Scientist: This site on a gammaproteobacterial peptidase S24/S26A/S26B/S26C domain-containing protein mixes acidic side chains, which favor water, with greasy ones, mostly on loops. How can a nanobody accommodate both?

The target is: MSTGDFHDGSACSELEPFALQVLGDSMEPEFPDGCIVIIEPARSCRHGMYIMCLVEDTRWFRQYLNDEHGERLVALNDLYPEIPLEGLDWKVEGIITQRTLLRHQSPTGRRHSKHYEYPEQP

The starting nanobody is: QWQLVESGGGLVQAGGSLRLSCTASGFTLSDYPNGWYRQTAGNEREWVAFILTERKLVYADSVKGRFTISRDNAKNTVYLQMNSLKPEDTAVYYCATFNPSEDDRLSWGQGTPVTVSS

Predicted complex (target, then binder):
């Protein structure tokens, strides 16, 4: 009975992209408070990607960096501290593939969408 | 409804030490990341030290080895022990925390001024 009615693929599906509203200013100016992002569920990420992840059971929207300075999450607003990932229990939940500015957030006064390509490293 | 109250700032000579305190009321500090920021004249606030989890403390490079952050959960108080102070540590120091009503946004105390003279 329960398995036959368990088809909620919109909010909890790891296979489908979904939209979230950004809450907070930690990823400004690129992701202003209130903008809409499209998230593609993912289990891994690469240097430079904007991701949703869990770190010690807390969900974060940050940029993932993995370079000579170590594996870490950074906020685009430098008011916010970095999160060094060494020694922490963490996992990727998704990769941001699109950001849509609302009309009042756009320099032209119109809704504006930006896509993120994330090229492969040479 | 909730409140952060800082104390312990003042005037100190270079090489000296101060201990800052920040007591929270209305919520539990240990449920959230919290720590210390500072603001020098003419500049933006910058983070200094943060408790991300009970086991993960982070420090800005400029204070690493000289400053120690700690928290007394029974007193709902976070501390910044500042040793080997330099004139460039002169700033207003702010307690900051994430909390349940602010999402991914910091809440601030009023600040406590620290002046380090040579």
């Amino acid at each position: 009975m329960s398995t036959g009615d368990f088809h909620d693929g919109s909010a909890c599906s790891e296979l489908e992209p979904f939209a979230l509203q950004v809450l907070g200013d930690s990823m400004e100016p690129e992701f202003p408070d209130g903008c809409i992002v499209i998230i593609e569920p993912a289990r891994s990420c690469r240097h430079g990607m904007y991701i949703m992840c869990l770190v010690e059971d807390t969900r974060w929207f940050r940029q993932y960096l993995n370079d000579e300075h170590g594996e870490r999450l950074v906020a685009l607003n430098d008011l916010y501290p970095e999160i060094p990932l060494e020694g922490l229990d963490w996992k990727v939940e998704g990769i941001i593939t699109q950001r849509t500015l609302l009309r009042h957030q756009s320099p032209t006064g119109r809704r504006h969408s930006k896509h993120y390509e994330y090229p492969e490293q040479p | 409804q909730w409140q952060l109250v800082e104390s312990g700032g003042g005037l100190v000579q270079a090489g000296g030490s101060l201990r800052l305190s920040c007591t929270a009321s209305g919520f539990t500090l240990s449920d959230y990341p919290n720590g210390w920021y500072r603001q020098t004249a003419g500049n933006e606030r910058e983070w200094v030290a943060f408790i991300l989890t009970e086991r993960k403390l982070v420090y800005a490079d400029s204070v690493k080895g000289r400053f120690t952050i700690s928290r007394d959960n029974a007193k709902n108080t976070v501390y910044l022990q500042m040793n080997s102070l330099k004139p460039e540590d002169t700033a207003v120091y702010y307690c900051a925390t994430f909390n349940p009503s602010e999402d991914d946004r910091l809440s601030w105390g009023q600040g406590t001024p620290v002046t380090v003279s040579s």

Colleague: The structures and outcomes here are predicted rather than measured, so real binding may differ. Numbering runs sequentially along each chain, without an antibody scheme.

Scientist: What does T53S do in the binder's CDR2 loop?

Colleague: It ranks worse than the start. Serine lacks threonine's methyl group, but neither design has a reliable placement on the target, so contacts offer no explanation.

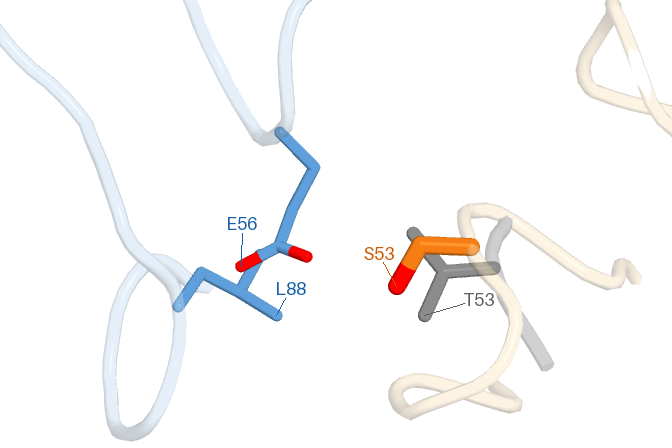
T53S with target Glu56 and Leu88, showing the old side chain in gray, the new in orange and target residues in blue. Each close-up shows one of several predicted models, with close polar atoms joined by dashes; a bond that most other predictions lack is treated as absent in the text.

Scientist: And an acid there, T53E?

Colleague: Computed binding goes down. The placement stays uncertain, so the added charge has no identifiable partner.

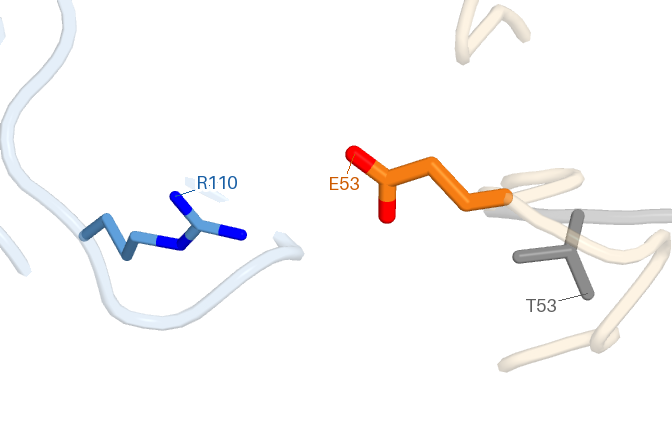
T53E with target Arg110, the old binder laid onto the new pose.

Scientist: What about V58Y in CDR2 with L106W in CDR3?

Colleague: The pair underperforms in silico. Both introduce larger, aromatic side chains, but there is no dependable complex to interpret.

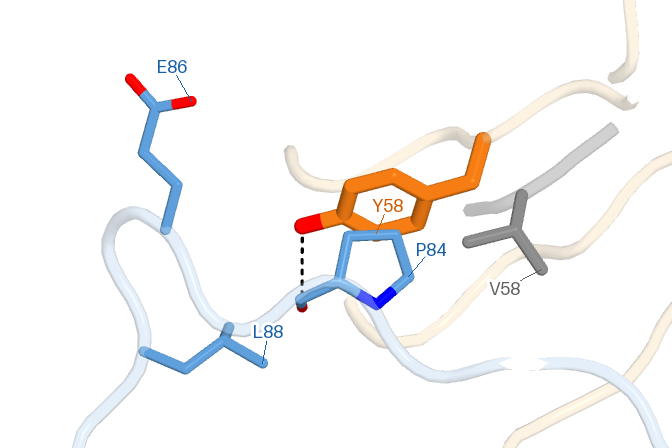
V58Y with target Pro84, Glu86 and Leu88.

Scientist: And L106W alone?

Colleague: It is also predicted to bind worse, again without a settled placement. The start remains the best design so far.

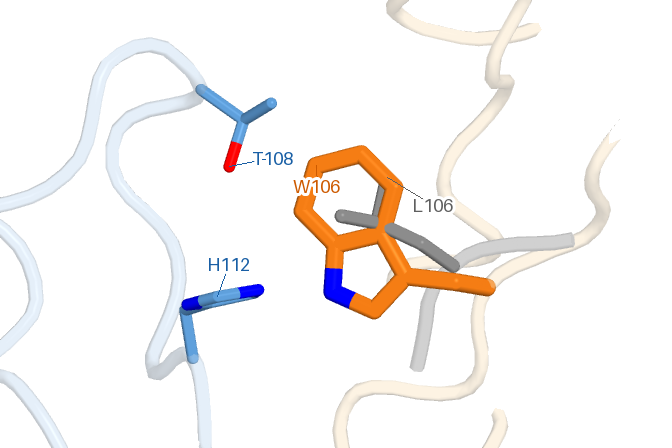
L106W with target Thr108 and His112, the old binder laid onto the new pose.

Scientist: What does L52V do in CDR2?

Colleague: It ranks better and is carried forward. A credible complex now appears, with binder Val52 against target Ile83. Valine is shorter than leucine but still hydrophobic, which may let the loop settle against that greasy side chain.

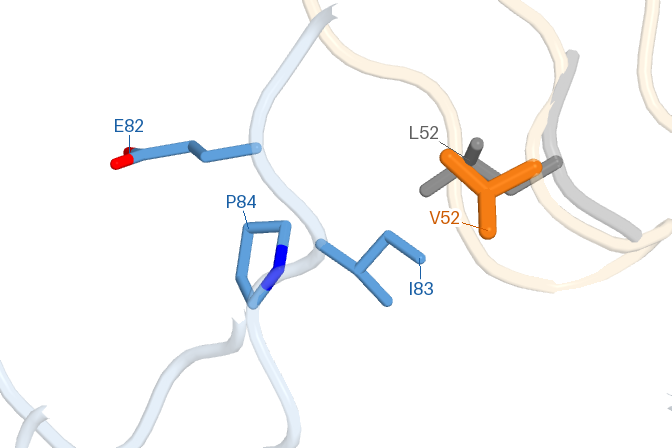
L52V with target Glu82, Ile83 and Pro84.

Scientist: How does T53S fare on that background?

Colleague: It ranks about the same and is not kept. Threonine and serine both rest against target Glu56, suggesting that the methyl matters little in this design.

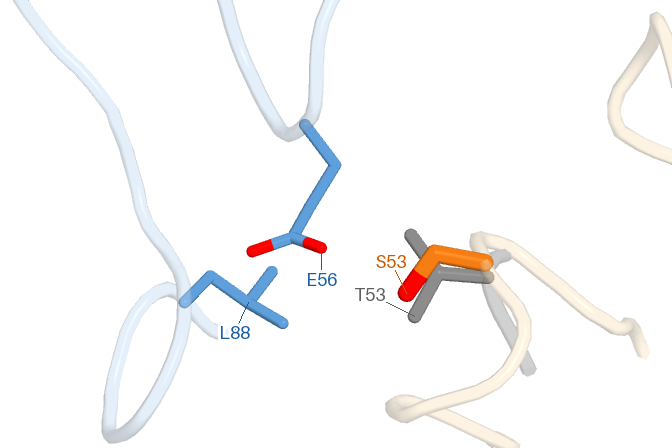
T53S with target Glu56 and Leu88.

Scientist: What about F50I in CDR2 with D104E in CDR3?

Colleague: Computed binding goes up, and both are kept. Binder Ile50 touches target Pro81, as phenylalanine does. Binder Asp104 has backbone hydrogen bonds with target Leu23 and Asp25, a hydrogen bond to Ser26 and a salt bridge with Arg62, whereas the longer Glu104 simply lies against Leu23. Binder Leu106 also gains contact with target Leu79. That trade does not clearly explain the improvement, and neither substitution can be credited alone.

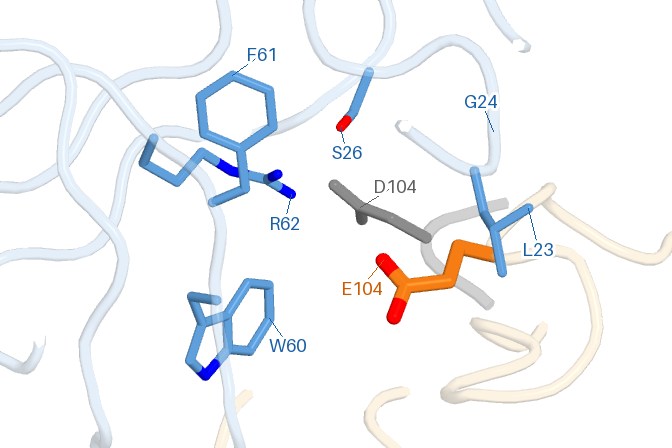
D104E with target Leu23, Ser26 and Arg62.

Scientist: What happens with R55D and K56F in CDR2?

Colleague: They are predicted to destabilize the complex greatly. Beforehand, binder Arg55 forms a salt bridge with target Glu56 and hydrogen-bonds to the Gly87 backbone. Binder Lys56 lies along target Pro84 and Leu88 and hydrogen-bonds to the Glu86 backbone. Afterward, no reliable placement remains. Removing positive charges and adding an acid probably suits this acidic patch poorly, though the substitutions' effects cannot be separated.

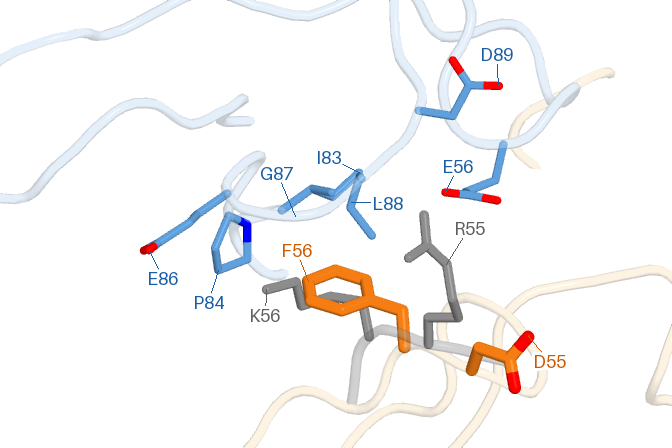
R55D and K56F with target Glu56, Pro84, Glu86, Gly87 and Leu88.

Scientist: And T53S, now with binder Ile50 and Glu104 present?

Colleague: Here it ranks worse. Binder Thr53 rests against target Glu56, while serine only grazes target Leu88. The methyl's value seems to depend on the surrounding design.

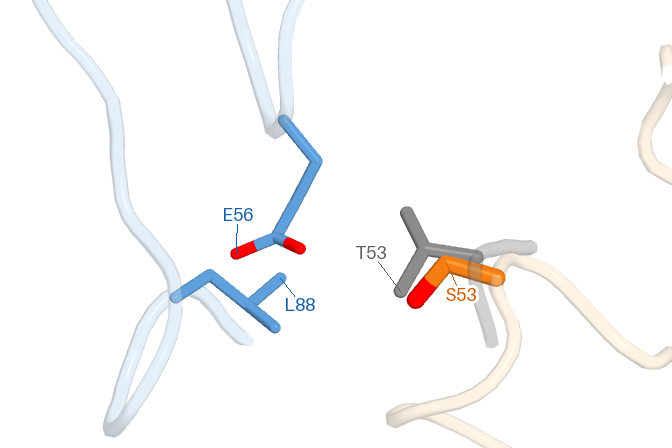
T53S with target Glu56 and Leu88.

Scientist: What about P33W in CDR1 with S101W in CDR3?

Colleague: This trial underperforms in silico. Binder Trp33 keeps proline's contact with target Trp60 and adds Ile83. Binder Trp101 reaches target Leu20, Met52, Arg59 and Trp60, where serine has no lasting partner. Elsewhere, binder Pro100 gains target Thr58 and Trp60, and binder Glu104 swaps packing for a backbone hydrogen bond with target Leu23. But binder Val52 and Arg105 lose their packing against target Ile83 and Asp25, respectively. The bulky rings may displace contacts more useful than those they add.

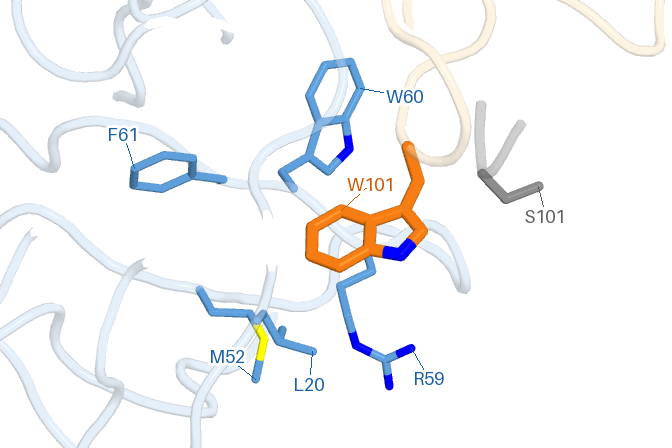
S101W with target Leu20, Met52, Arg59 and Trp60.

Scientist: What does V58Y do by itself?

Colleague: Computed binding goes down sharply. Binder Val58 nestles against target Pro81 and Pro84, while the tyrosine variant has no trustworthy placement. The ring is probably too large for that spot.

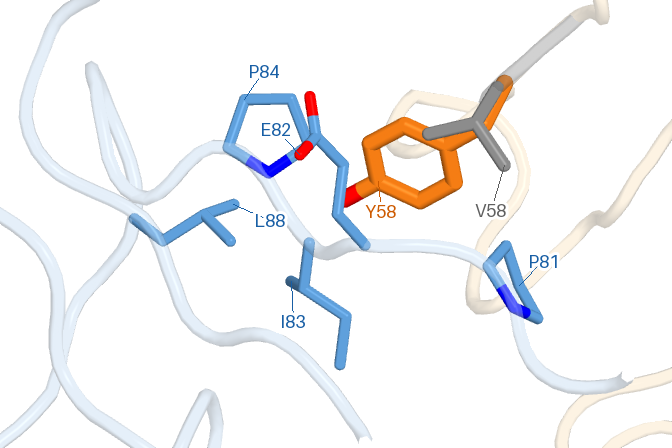
V58Y with target Pro81 and Pro84, the variant laid onto the earlier design's pose.

Scientist: And K56N?

Colleague: It ranks far worse, and the complex becomes uncertain. Short, neutral asparagine probably cannot match lysine's reach past target Pro84 and Leu88 to the Glu86 backbone.

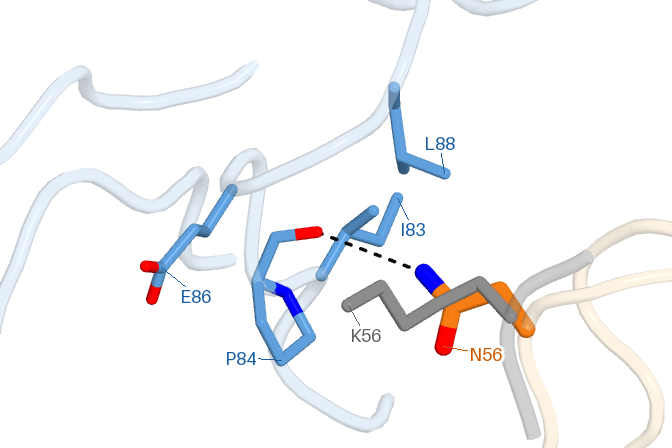
K56N with target Pro84, Glu86 and Leu88.

Scientist: What about E104L in CDR3?

Colleague: It is predicted to bind far worse. Binder Glu104 leans on target Leu23, a plausible partner for leucine, yet the variant cannot be placed reliably. That contact alone does not explain the loss.

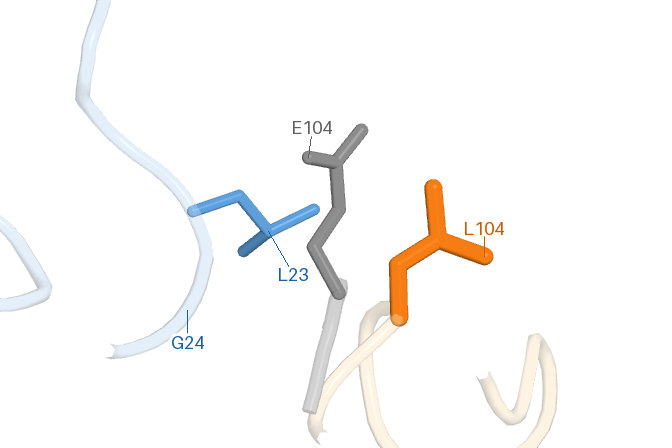
E104L with target Leu23 and Gly24.

Scientist: And E104I?

Colleague: It underperforms badly in silico. Isoleucine only brushes target Leu23, Gly24 and Tyr80, although binder Pro100 gains contact with target Thr58 and Trp60. Together, these trials suggest that hydrophobic bulk cannot replace the acid here.

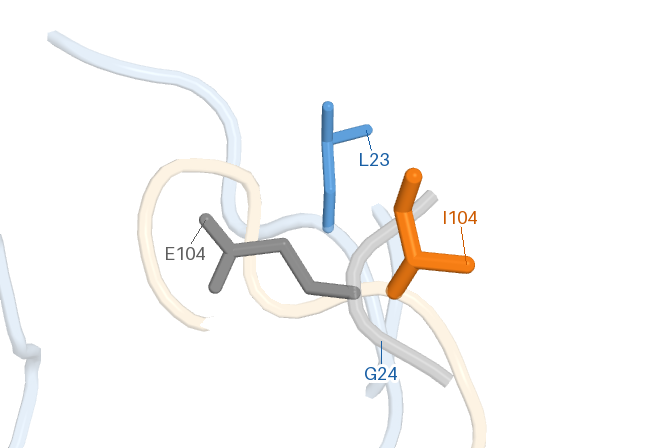
E104I with target Leu23 and Gly24.

Scientist: How does K56N fare alongside R105K in CDR3?

Colleague: The pair ranks far worse. Binder Arg105 lies against target Asp25 and forms salt bridges with it and Asp33, and binder Lys56 holds the target's Glu86 backbone. The variant has no dependable placement. K56N alone already causes a large drop, so this says little about R105K.

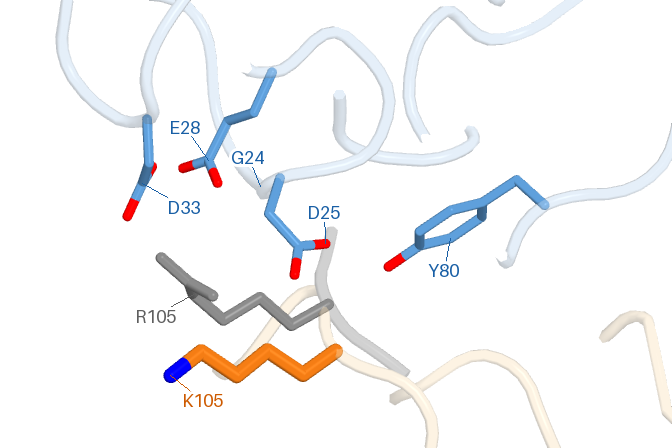
R105K with target Asp25 and Asp33.

Scientist: What about K56Q?

Colleague: Computed binding goes down steeply. Glutamine preserves the packing against target Pro84 and Leu88 but loses the hydrogen bond to the Glu86 backbone. Lysine's charged tip therefore seems important, consistent with the asparagine and phenylalanine variants.

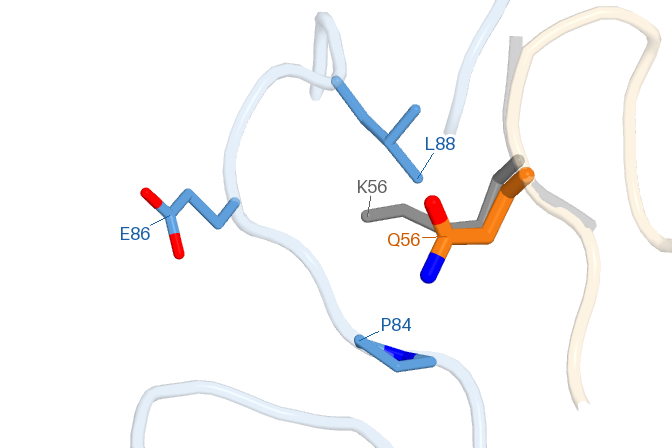
K56Q with target Pro84, Glu86 and Leu88.

Scientist: And R105N?

Colleague: It is predicted to bind far better and is kept. Arginine's salt bridges with target Asp25 and Asp33 disappear, and asparagine only skims target Gly24, Asp25 and Tyr80. The gains lie elsewhere in CDR3: binder Pro100 meets target Trp60, binder Ser101 hydrogen-bonds to the target's Arg59 backbone, and binder Asp103 settles against target Leu23. Binder Glu104 and Trp108 give up packing against target Leu23 and Leu79, respectively. The smaller, neutral residue may free the whole loop to sit better.

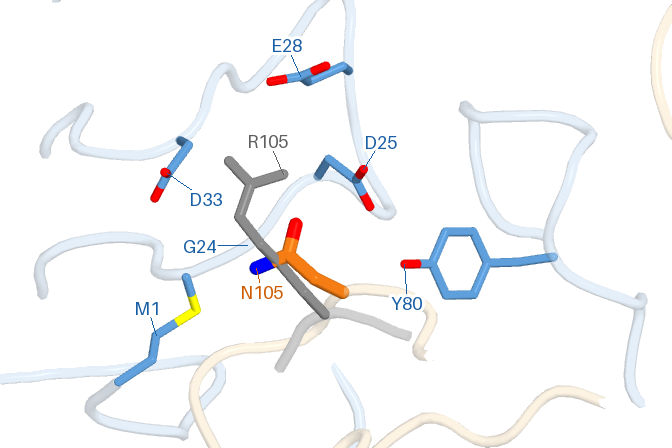
R105N with target Gly24, Asp25, Asp33 and Tyr80.

Scientist: Which design is best overall?

Colleague: The one carrying F50I, L52V, D104E and R105N, which ranks far better than the start and has a confidently predicted interface.

Its sequence is: QWQLVESGGGLVQAGGSLRLSCTASGFTLSDYPNGWYRQTAGNEREWVAIIVTERKLVYADSVKGRFTISRDNAKNTVYLQMNSLKPEDTAVYYCATFNPSEDENLSWGQGTPVTVSS

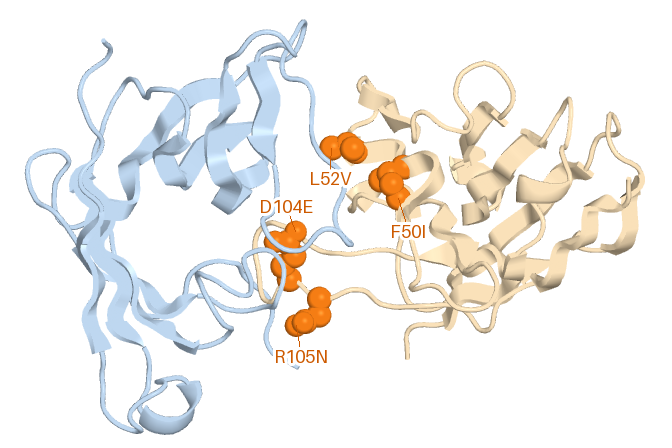
The whole final complex, with the target pale blue, the binder pale orange and side chains that differ from the start as orange spheres.

Scientist: So what does this target want from a binder?

Colleague: The predictions favor compact hydrophobic side chains at binder positions 50, 52 and 58, covering target Trp60, Pro81, Ile83 and Pro84. Binder Tyr37, Trp47, Phe98 and Leu106 extend that cover over the target's Leu79 to Pro81 stretch. Nearby, long, positive side chains appear to suit: binder Arg55 pairs with target Glu56, and binder Lys56 reaches the target's Glu86 backbone.

In CDR3, they favor an acid at 104 beside a small, neutral asparagine at 105. In the final complex, binder Glu104 forms a salt bridge with target Arg62, hydrogen-bonds to Ser26, and uses its backbone to bond with Leu23, Asp25 and Tyr80.

On the binder, they argue against replacing Lys56 with a neutral residue, making 104 hydrophobic, or adding large rings at 58, at 106, or at 33 and 101 together. They also caution against keeping a salt bridge for its own sake, since the fit of the whole loop may matter more.